Side-chain replacements in a minibinder for beta-galactosidase

The target is beta-galactosidase from Gammaproteobacteria.

Target sequence: MRKKAELHEQYIDIQLLLNGEERILFGMAGTARQCEEFHHEDDYQLCSAIENEQAIILKPGMFAVFMPGEPHKPGCVVGEPSEIKKVVVKIKVDLMA

Starting binder sequence: MADTRAQKLRRLAALLRYGVAVAEESGDPEVELTVELNRETKRLRIESNAPPPLAGNGGVRTVRRTPSGKYFVEFLNVDAFLQ

Predicted structure:
Amino acid sequence: MRKKAELHEQYIDIQLLLNGEERILFGMAGTARQCEEFHHEDDYQLCSAIENEQAIILKPGMFAVFMPGEPHKPGCVVGEPSEIKKVVVKIKVDLMA
Amino acid sequence: MADTRAQKLRRLAALLRYGVAVAEESGDPEVELTVELNRETKRLRIESNAPPPLAGNGGVRTVRRTPSGKYFVEFLNVDAFLQ
């Protein structure tokens, strides 16, 4: 079963890995495709595809930042499934204004 | 007056340090923080699936549970949180 991409419009999404390894698939703003209805109360949208999809492998101490509109699929394995420890920080964009 | 770039980066760093502290005291493999700032009142609000850390940050805070069982923390003044 394919993992769906998610995106937000009012929050910056920071994914910090503390232990293990994690692959995150992502794209630039505007590259999400086959998107479901936007959930305004929880500020997210799920999409089935990312055009020109990219990947990053997080190692302990690394973090990735996803701005509003940038689709991402966190939680992808790097080979064999393993335990991870991570922190996700969602910051409403007016905090950074 | 808009915040300087250095002030914005200090705020981000403080939030990340806070998130690490929450995660270090939690057995949950994924800790999530949702953070909002009211610039007029300077109240910083953080909702999380994990309790706030026992080691204190600067400043006065309130802590309560939400109906969904999450932890809602409000720091009375974001400037003190940064200390």

Every structure here, like every change in binding, is a computational prediction that no measurement has confirmed.

Round 1. We begin with R43→K, in the binder's second strand, and it is predicted to be tolerated. Neither arginine nor lysine makes a lasting contact with the target, so exchanging one positive side chain for another here probably matters little. The starting design remains the parent, meaning the best design so far, on which the next replacement is made.

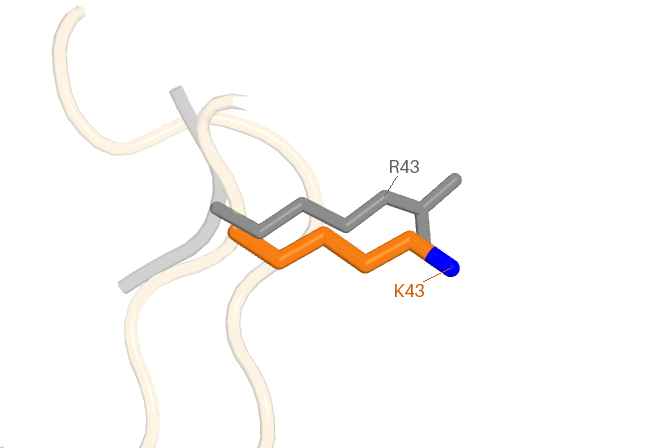
R43→K, with the old side chain in gray and the new in orange; target residues would be blue, but none is near enough to appear. Here and below, any dashes link polar atoms that lie close in one sampled model; the description keeps to bonds found in a majority of the models.

Round 2. E32→I, in the binder's first strand, performs on a par with the parent in silico. The glutamate rests against target V88 and K90 and forms a salt bridge with that lysine. Isoleucine keeps only V88. Meanwhile, binder E30 gains a salt bridge to target K86, which may offset the loss. We keep the glutamate.

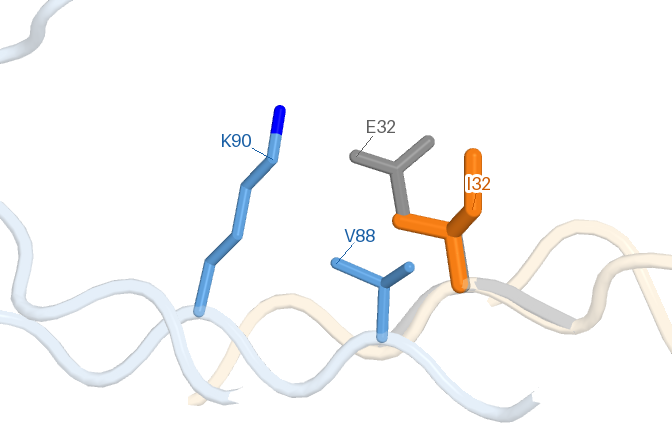
E32→I beside target V88 and K90.

Round 3. Further along that strand, L37→I is predicted to be tolerated. Leucine lies against target L95, whereas isoleucine, which branches closer to the backbone, has no stable contact. Binder E32 also loses its salt bridge to target K90. The leucine's packing therefore seems dispensable, though nothing is gained by removing it, and the parent stays.

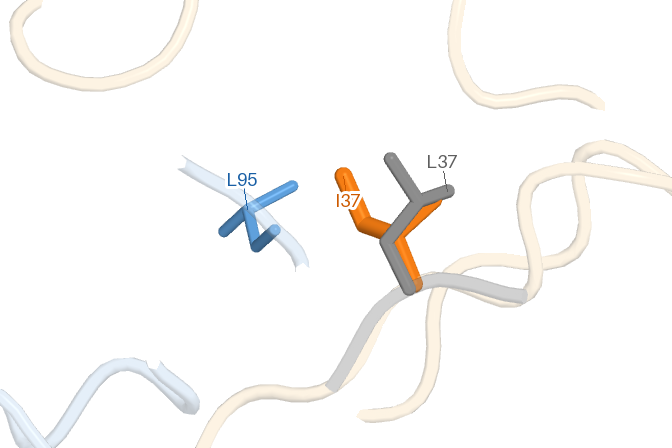
L37→I near target L95.

Round 4. In the binder's first helix, V20→S makes no appreciable difference in silico. Valine only grazes target L16 and L18, and serine brushes those two and V87. With so little hydrophobic contact to lose, a small polar residue apparently serves as well. The replacement is not kept.

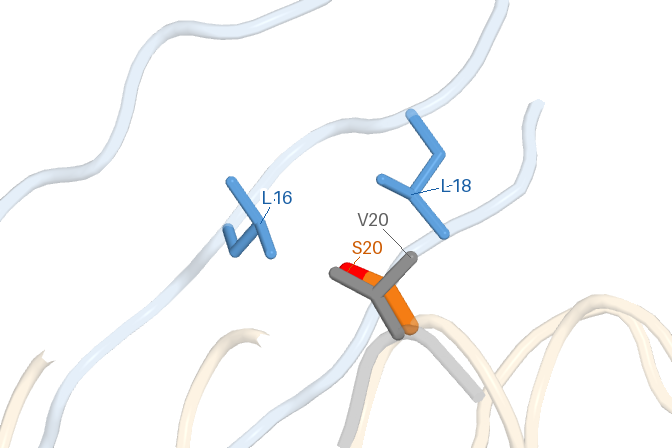
V20→S with target L16 and L18.

Round 5. Back at binder position 37, L37→D is predicted to be tolerated. Aspartate sits against target L95 just as leucine does, despite bringing a negative charge to a hydrophobic neighbor. This suggests a site exposed enough to accommodate a polar group. The parent is unchanged.

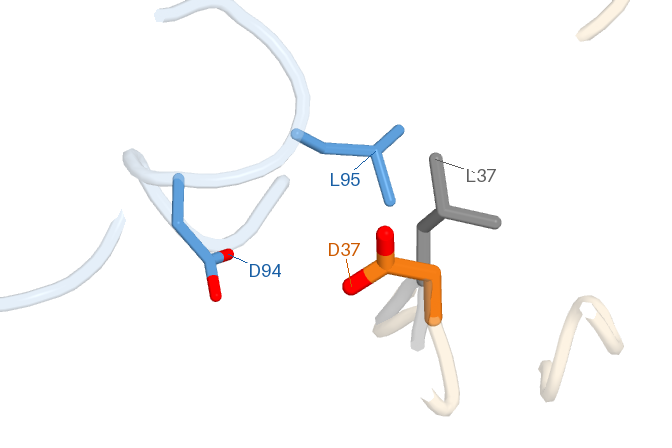
L37→D next to target D94 and L95.

Round 6. G58→P, in a binder loop, comes out level with the parent in silico. Proline restricts the backbone far more than glycine does, but neither residue holds a contact with the target, which is probably why the change has little effect. Glycine stays.

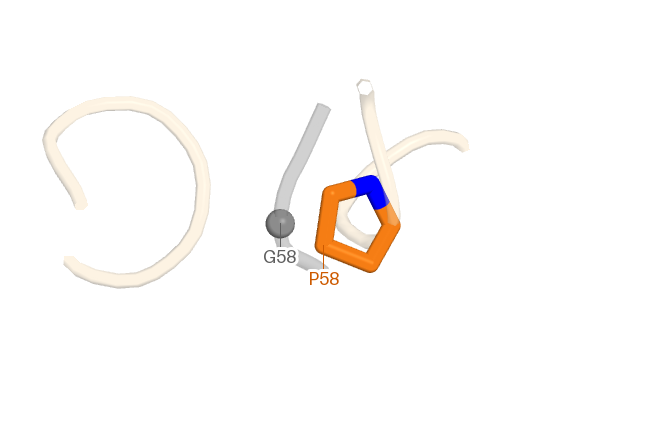
G58→P, with the old binder overlaid on the new pose and no target residue close enough to show.

Round 7. L37→Q outperforms the parent in silico. Glutamine lies against target L95, as leucine does. The gains are elsewhere: binder E36 forms a salt bridge with target K92, and binder L44 reaches target L95. In exchange, binder K8 loses its packing against target A97, and binder R39 its hydrogen bond to the target D94 backbone. A long, neutral, polar side chain may let this end of the strand settle more favorably. Its own contact cannot explain the result, since leucine and aspartate both make it. The Q37 design becomes the parent.

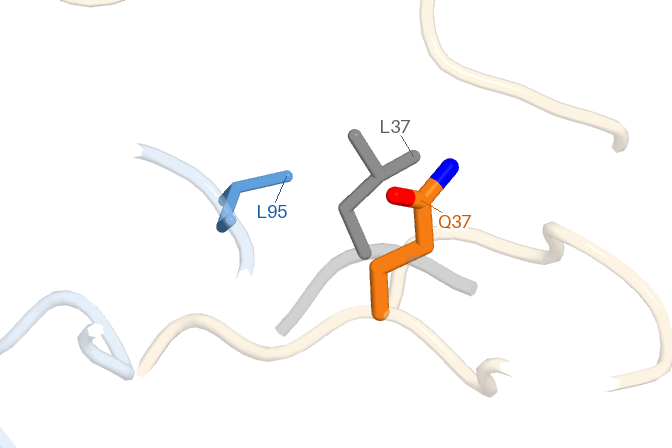
L37→Q alongside target L95.

Round 8. T34→V, in the middle of the first strand, is predicted to be tolerated. The two side chains have nearly the same shape, and both rest on target Y11. Binder E36 loses its hydrogen bond to that tyrosine at no evident cost. The threonine hydroxyl seems unnecessary, but valine offers no advantage and is not adopted.

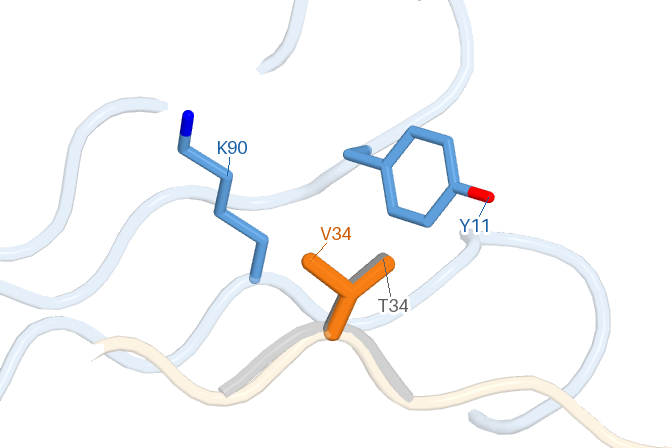
T34→V with target Y11 and K90.

Round 9. In the loop after that strand, R39→K is predicted to be neutral. In the present parent, the arginine makes only glancing contact with target D94, and lysine does the same. The charge is preserved and there is little interaction to disturb. We retain arginine.

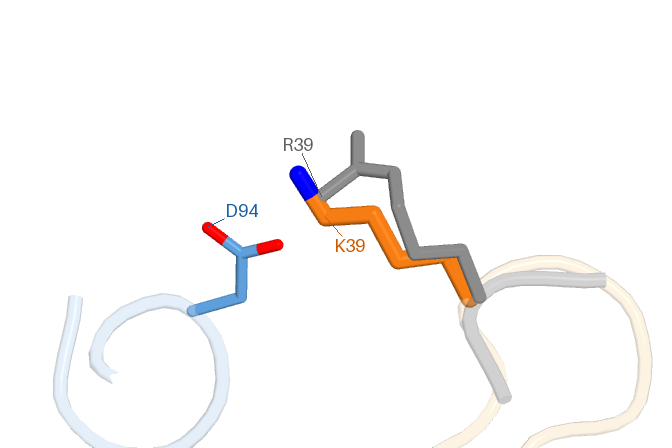
R39→K near target D94.

Round 10. S26→G, in the loop leading into the first strand, matches the parent in silico. Serine hydrogen-bonds to target K85 through its own backbone, so glycine can make the same bond with no side chain at all. The parent carries on as it is.

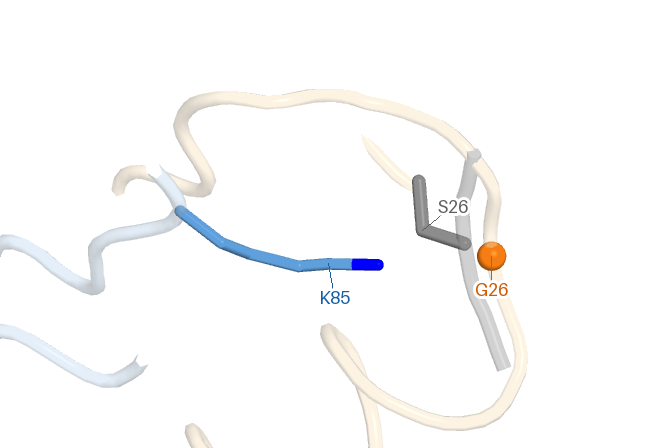
S26→G beside target K85.

Round 11. K8→R, early in the first helix, is predicted to be tolerated. Lysine leans on target M96 and hydrogen-bonds to the backbone of target A97. Arginine preserves the packing, plausibly through its similar aliphatic stem, but drops the hydrogen bond, which thus appears to be optional. Lysine stays.

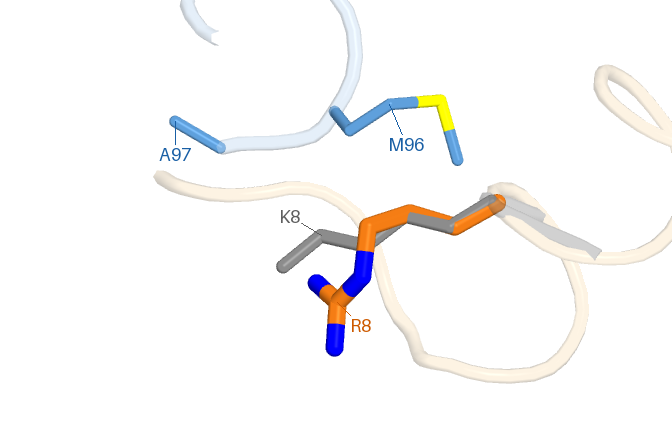
K8→R with target M96 and A97.

Round 12. Later in the same helix, G19→Y underperforms the parent in silico. Tyrosine, for all its size, only skims target V87, just as glycine does. Binder L12 and V20 gain packing against target I91 and L18, respectively. However, binder K8 comes away from target M96, and binder R11 loses both its packing and its hydrogen bond with target L95. One reading is that the bulky ring shifts the helix and loosens its hold on the end of the target chain. We discard the replacement.

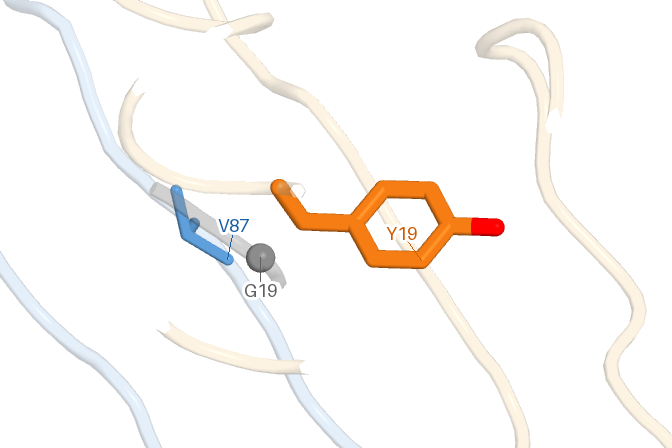
G19→Y next to target V87.

Round 13. E30→Y, near the start of the first strand, is predicted to be tolerated. Tyrosine covers target K86 and V88, as glutamate does, so the negative charge does not seem essential. Elsewhere, binder L16 gains contact with target F63, while the hydrogen bonds from binder K8 to target A97 and from binder D28 to target K85 disappear. These shifts may cancel out, and the parent stands.

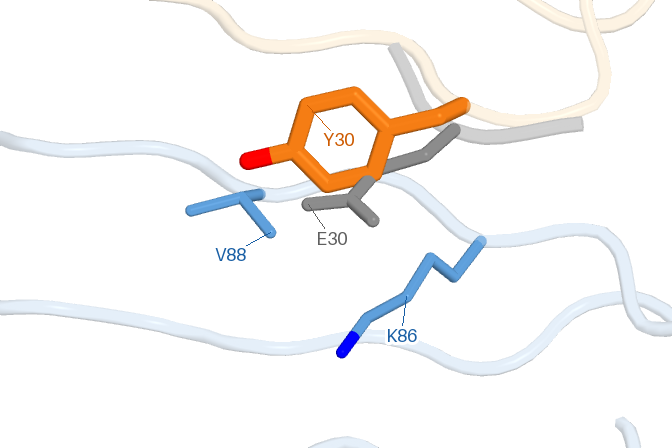
E30→Y with target K86 and V88.

Round 14. D3→L, in the loop at the binder's N-terminus, is predicted to be advantageous. Aspartate has no persistent contact with the target. Leucine packs against target M96, and its backbone hydrogen-bonds with that of target A97. Binder R11 shifts its packing from target L95 to M96, binder L16 meets target F63, and binder K8 gives up its bond to A97. A hydrophobic side chain suits methionine better than a carboxylate does, and it probably helps fasten the binder's N-terminus to the target's C-terminus. This design, carrying L3 and Q37, is the new parent.

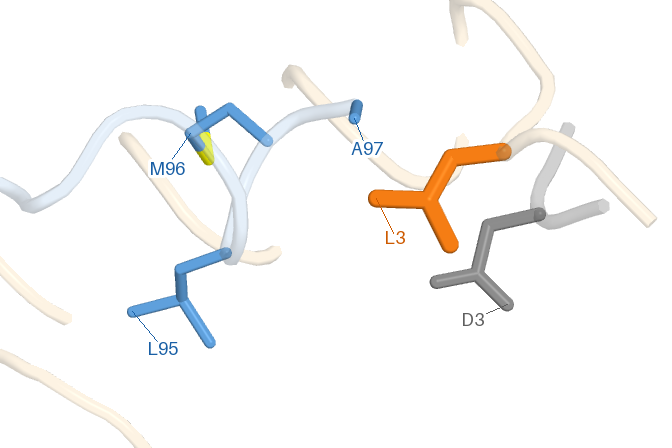
D3→L with target L95, M96 and A97.

Round 15. In the binder's first helix, L16→F neither outperforms nor underperforms the parent in silico. Leucine touches target F63, and the larger phenylalanine also reaches target I14 and L16. This hydrophobic patch evidently has room for a ring, though the contacts do not explain why wider coverage brings no gain. We keep leucine.

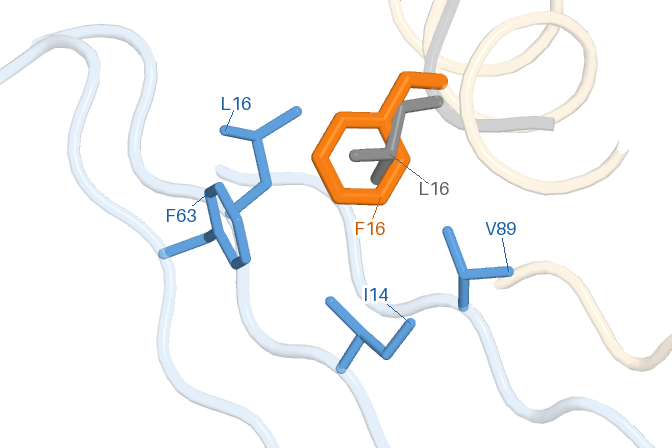
Binder L16→F among target I14, L16, F63 and V89.

Round 16. E30→M is predicted to be tolerated. The flexible, uncharged methionine lies across target K86 and V88, as glutamate and tyrosine do, again suggesting little need for charge at this strand position. In the helix, binder L12 picks up target I14 and binder L16 picks up target L16, without an overall benefit. The parent is retained.

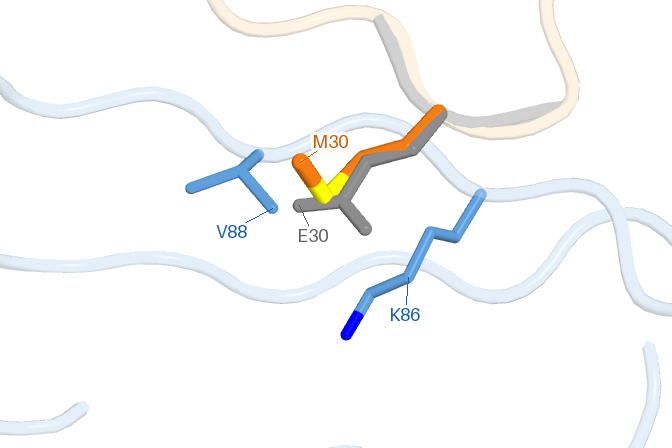
E30→M beside target K86 and V88.

Round 17. V35→I, in the first strand, leaves predicted binding about where it is. Both residues form backbone hydrogen bonds with target K90 and K92, but valine packs against target L95 and isoleucine against target I91. Binder L16 also reaches target I14, and binder E32 rests on target K90. Both branched side chains suit a strand, and exchanging one hydrophobic partner for another seems an even trade. Valine stays.

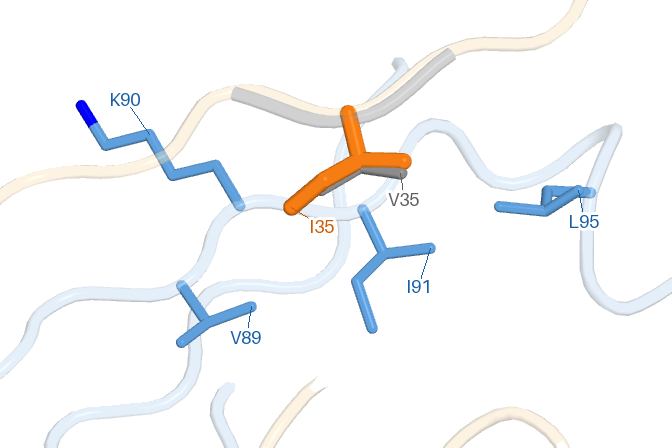
V35→I with target V89, K90, I91 and L95.

Round 18. E30→I is predicted to be tolerated. Isoleucine keeps the glutamate's contact with target K86 but loses the one with V88. Acidic, aromatic and aliphatic side chains all fare alike here, so this position appears permissive. The parent does not change.

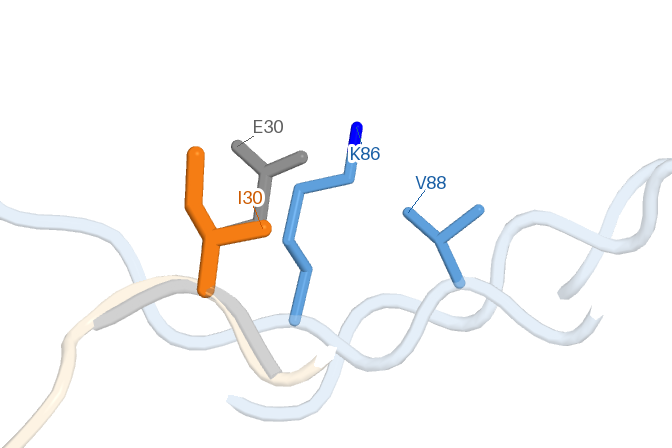
E30→I near target K86 and V88.

The best design is the one from round 14, which combines L37→Q and D3→L. It outperforms the starting design by a wide margin in silico, and its interface is predicted with confidence.

Final binder sequence: MALTRAQKLRRLAALLRYGVAVAEESGDPEVELTVEQNRETKRLRIESNAPPPLAGNGGVRTVRRTPSGKYFVEFLNVDAFLQ

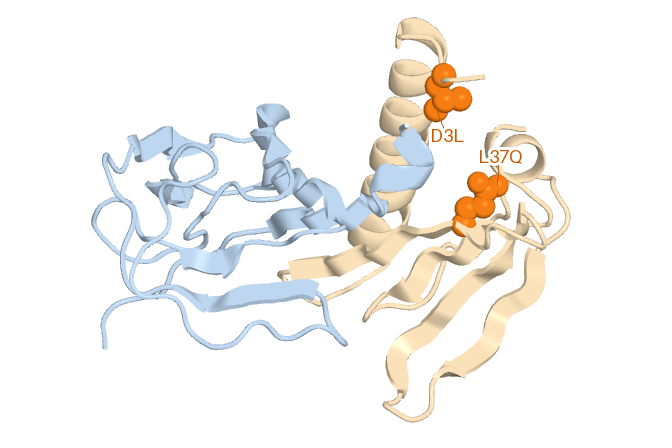
The final complex, with the target in pale blue, the binder in pale orange and the side chains that differ from the start as orange spheres.

So what does this target want? The predictions favor a binder strand paired with the target's own, with the backbones of binder P29, V31, L33 and V35 bonded to target K86, V88, K90 and K92. Just before it, the backbones of binder A23, S26 and D28 hold target K85. Hydrophobic side chains accompany this pairing: binder L33 on target V89, L15 on I91, L16 on F63, and V35 and L44 on L95. Binder E32 and E36 meet target K90 and K92 with opposite charge, although the E32 salt bridge appears expendable.

The predicted gains arise around the target's C-terminal end. There the models favor hydrophobic leucine over aspartate at binder position 3, joining binder K8 and R11 against target M96. At binder position 37, beside target L95, they favor glutamine over leucine, isoleucine or aspartate. Binder position 30 accepts varied chemistry, and positions 20, 26, 34, 39, 43 and 58 accept the replacements tried without benefit. The predictions argue against a bulky ring at binder position 19, where glycine fares better than tyrosine, and they give no reason to add hydrophobic contact merely for its own sake.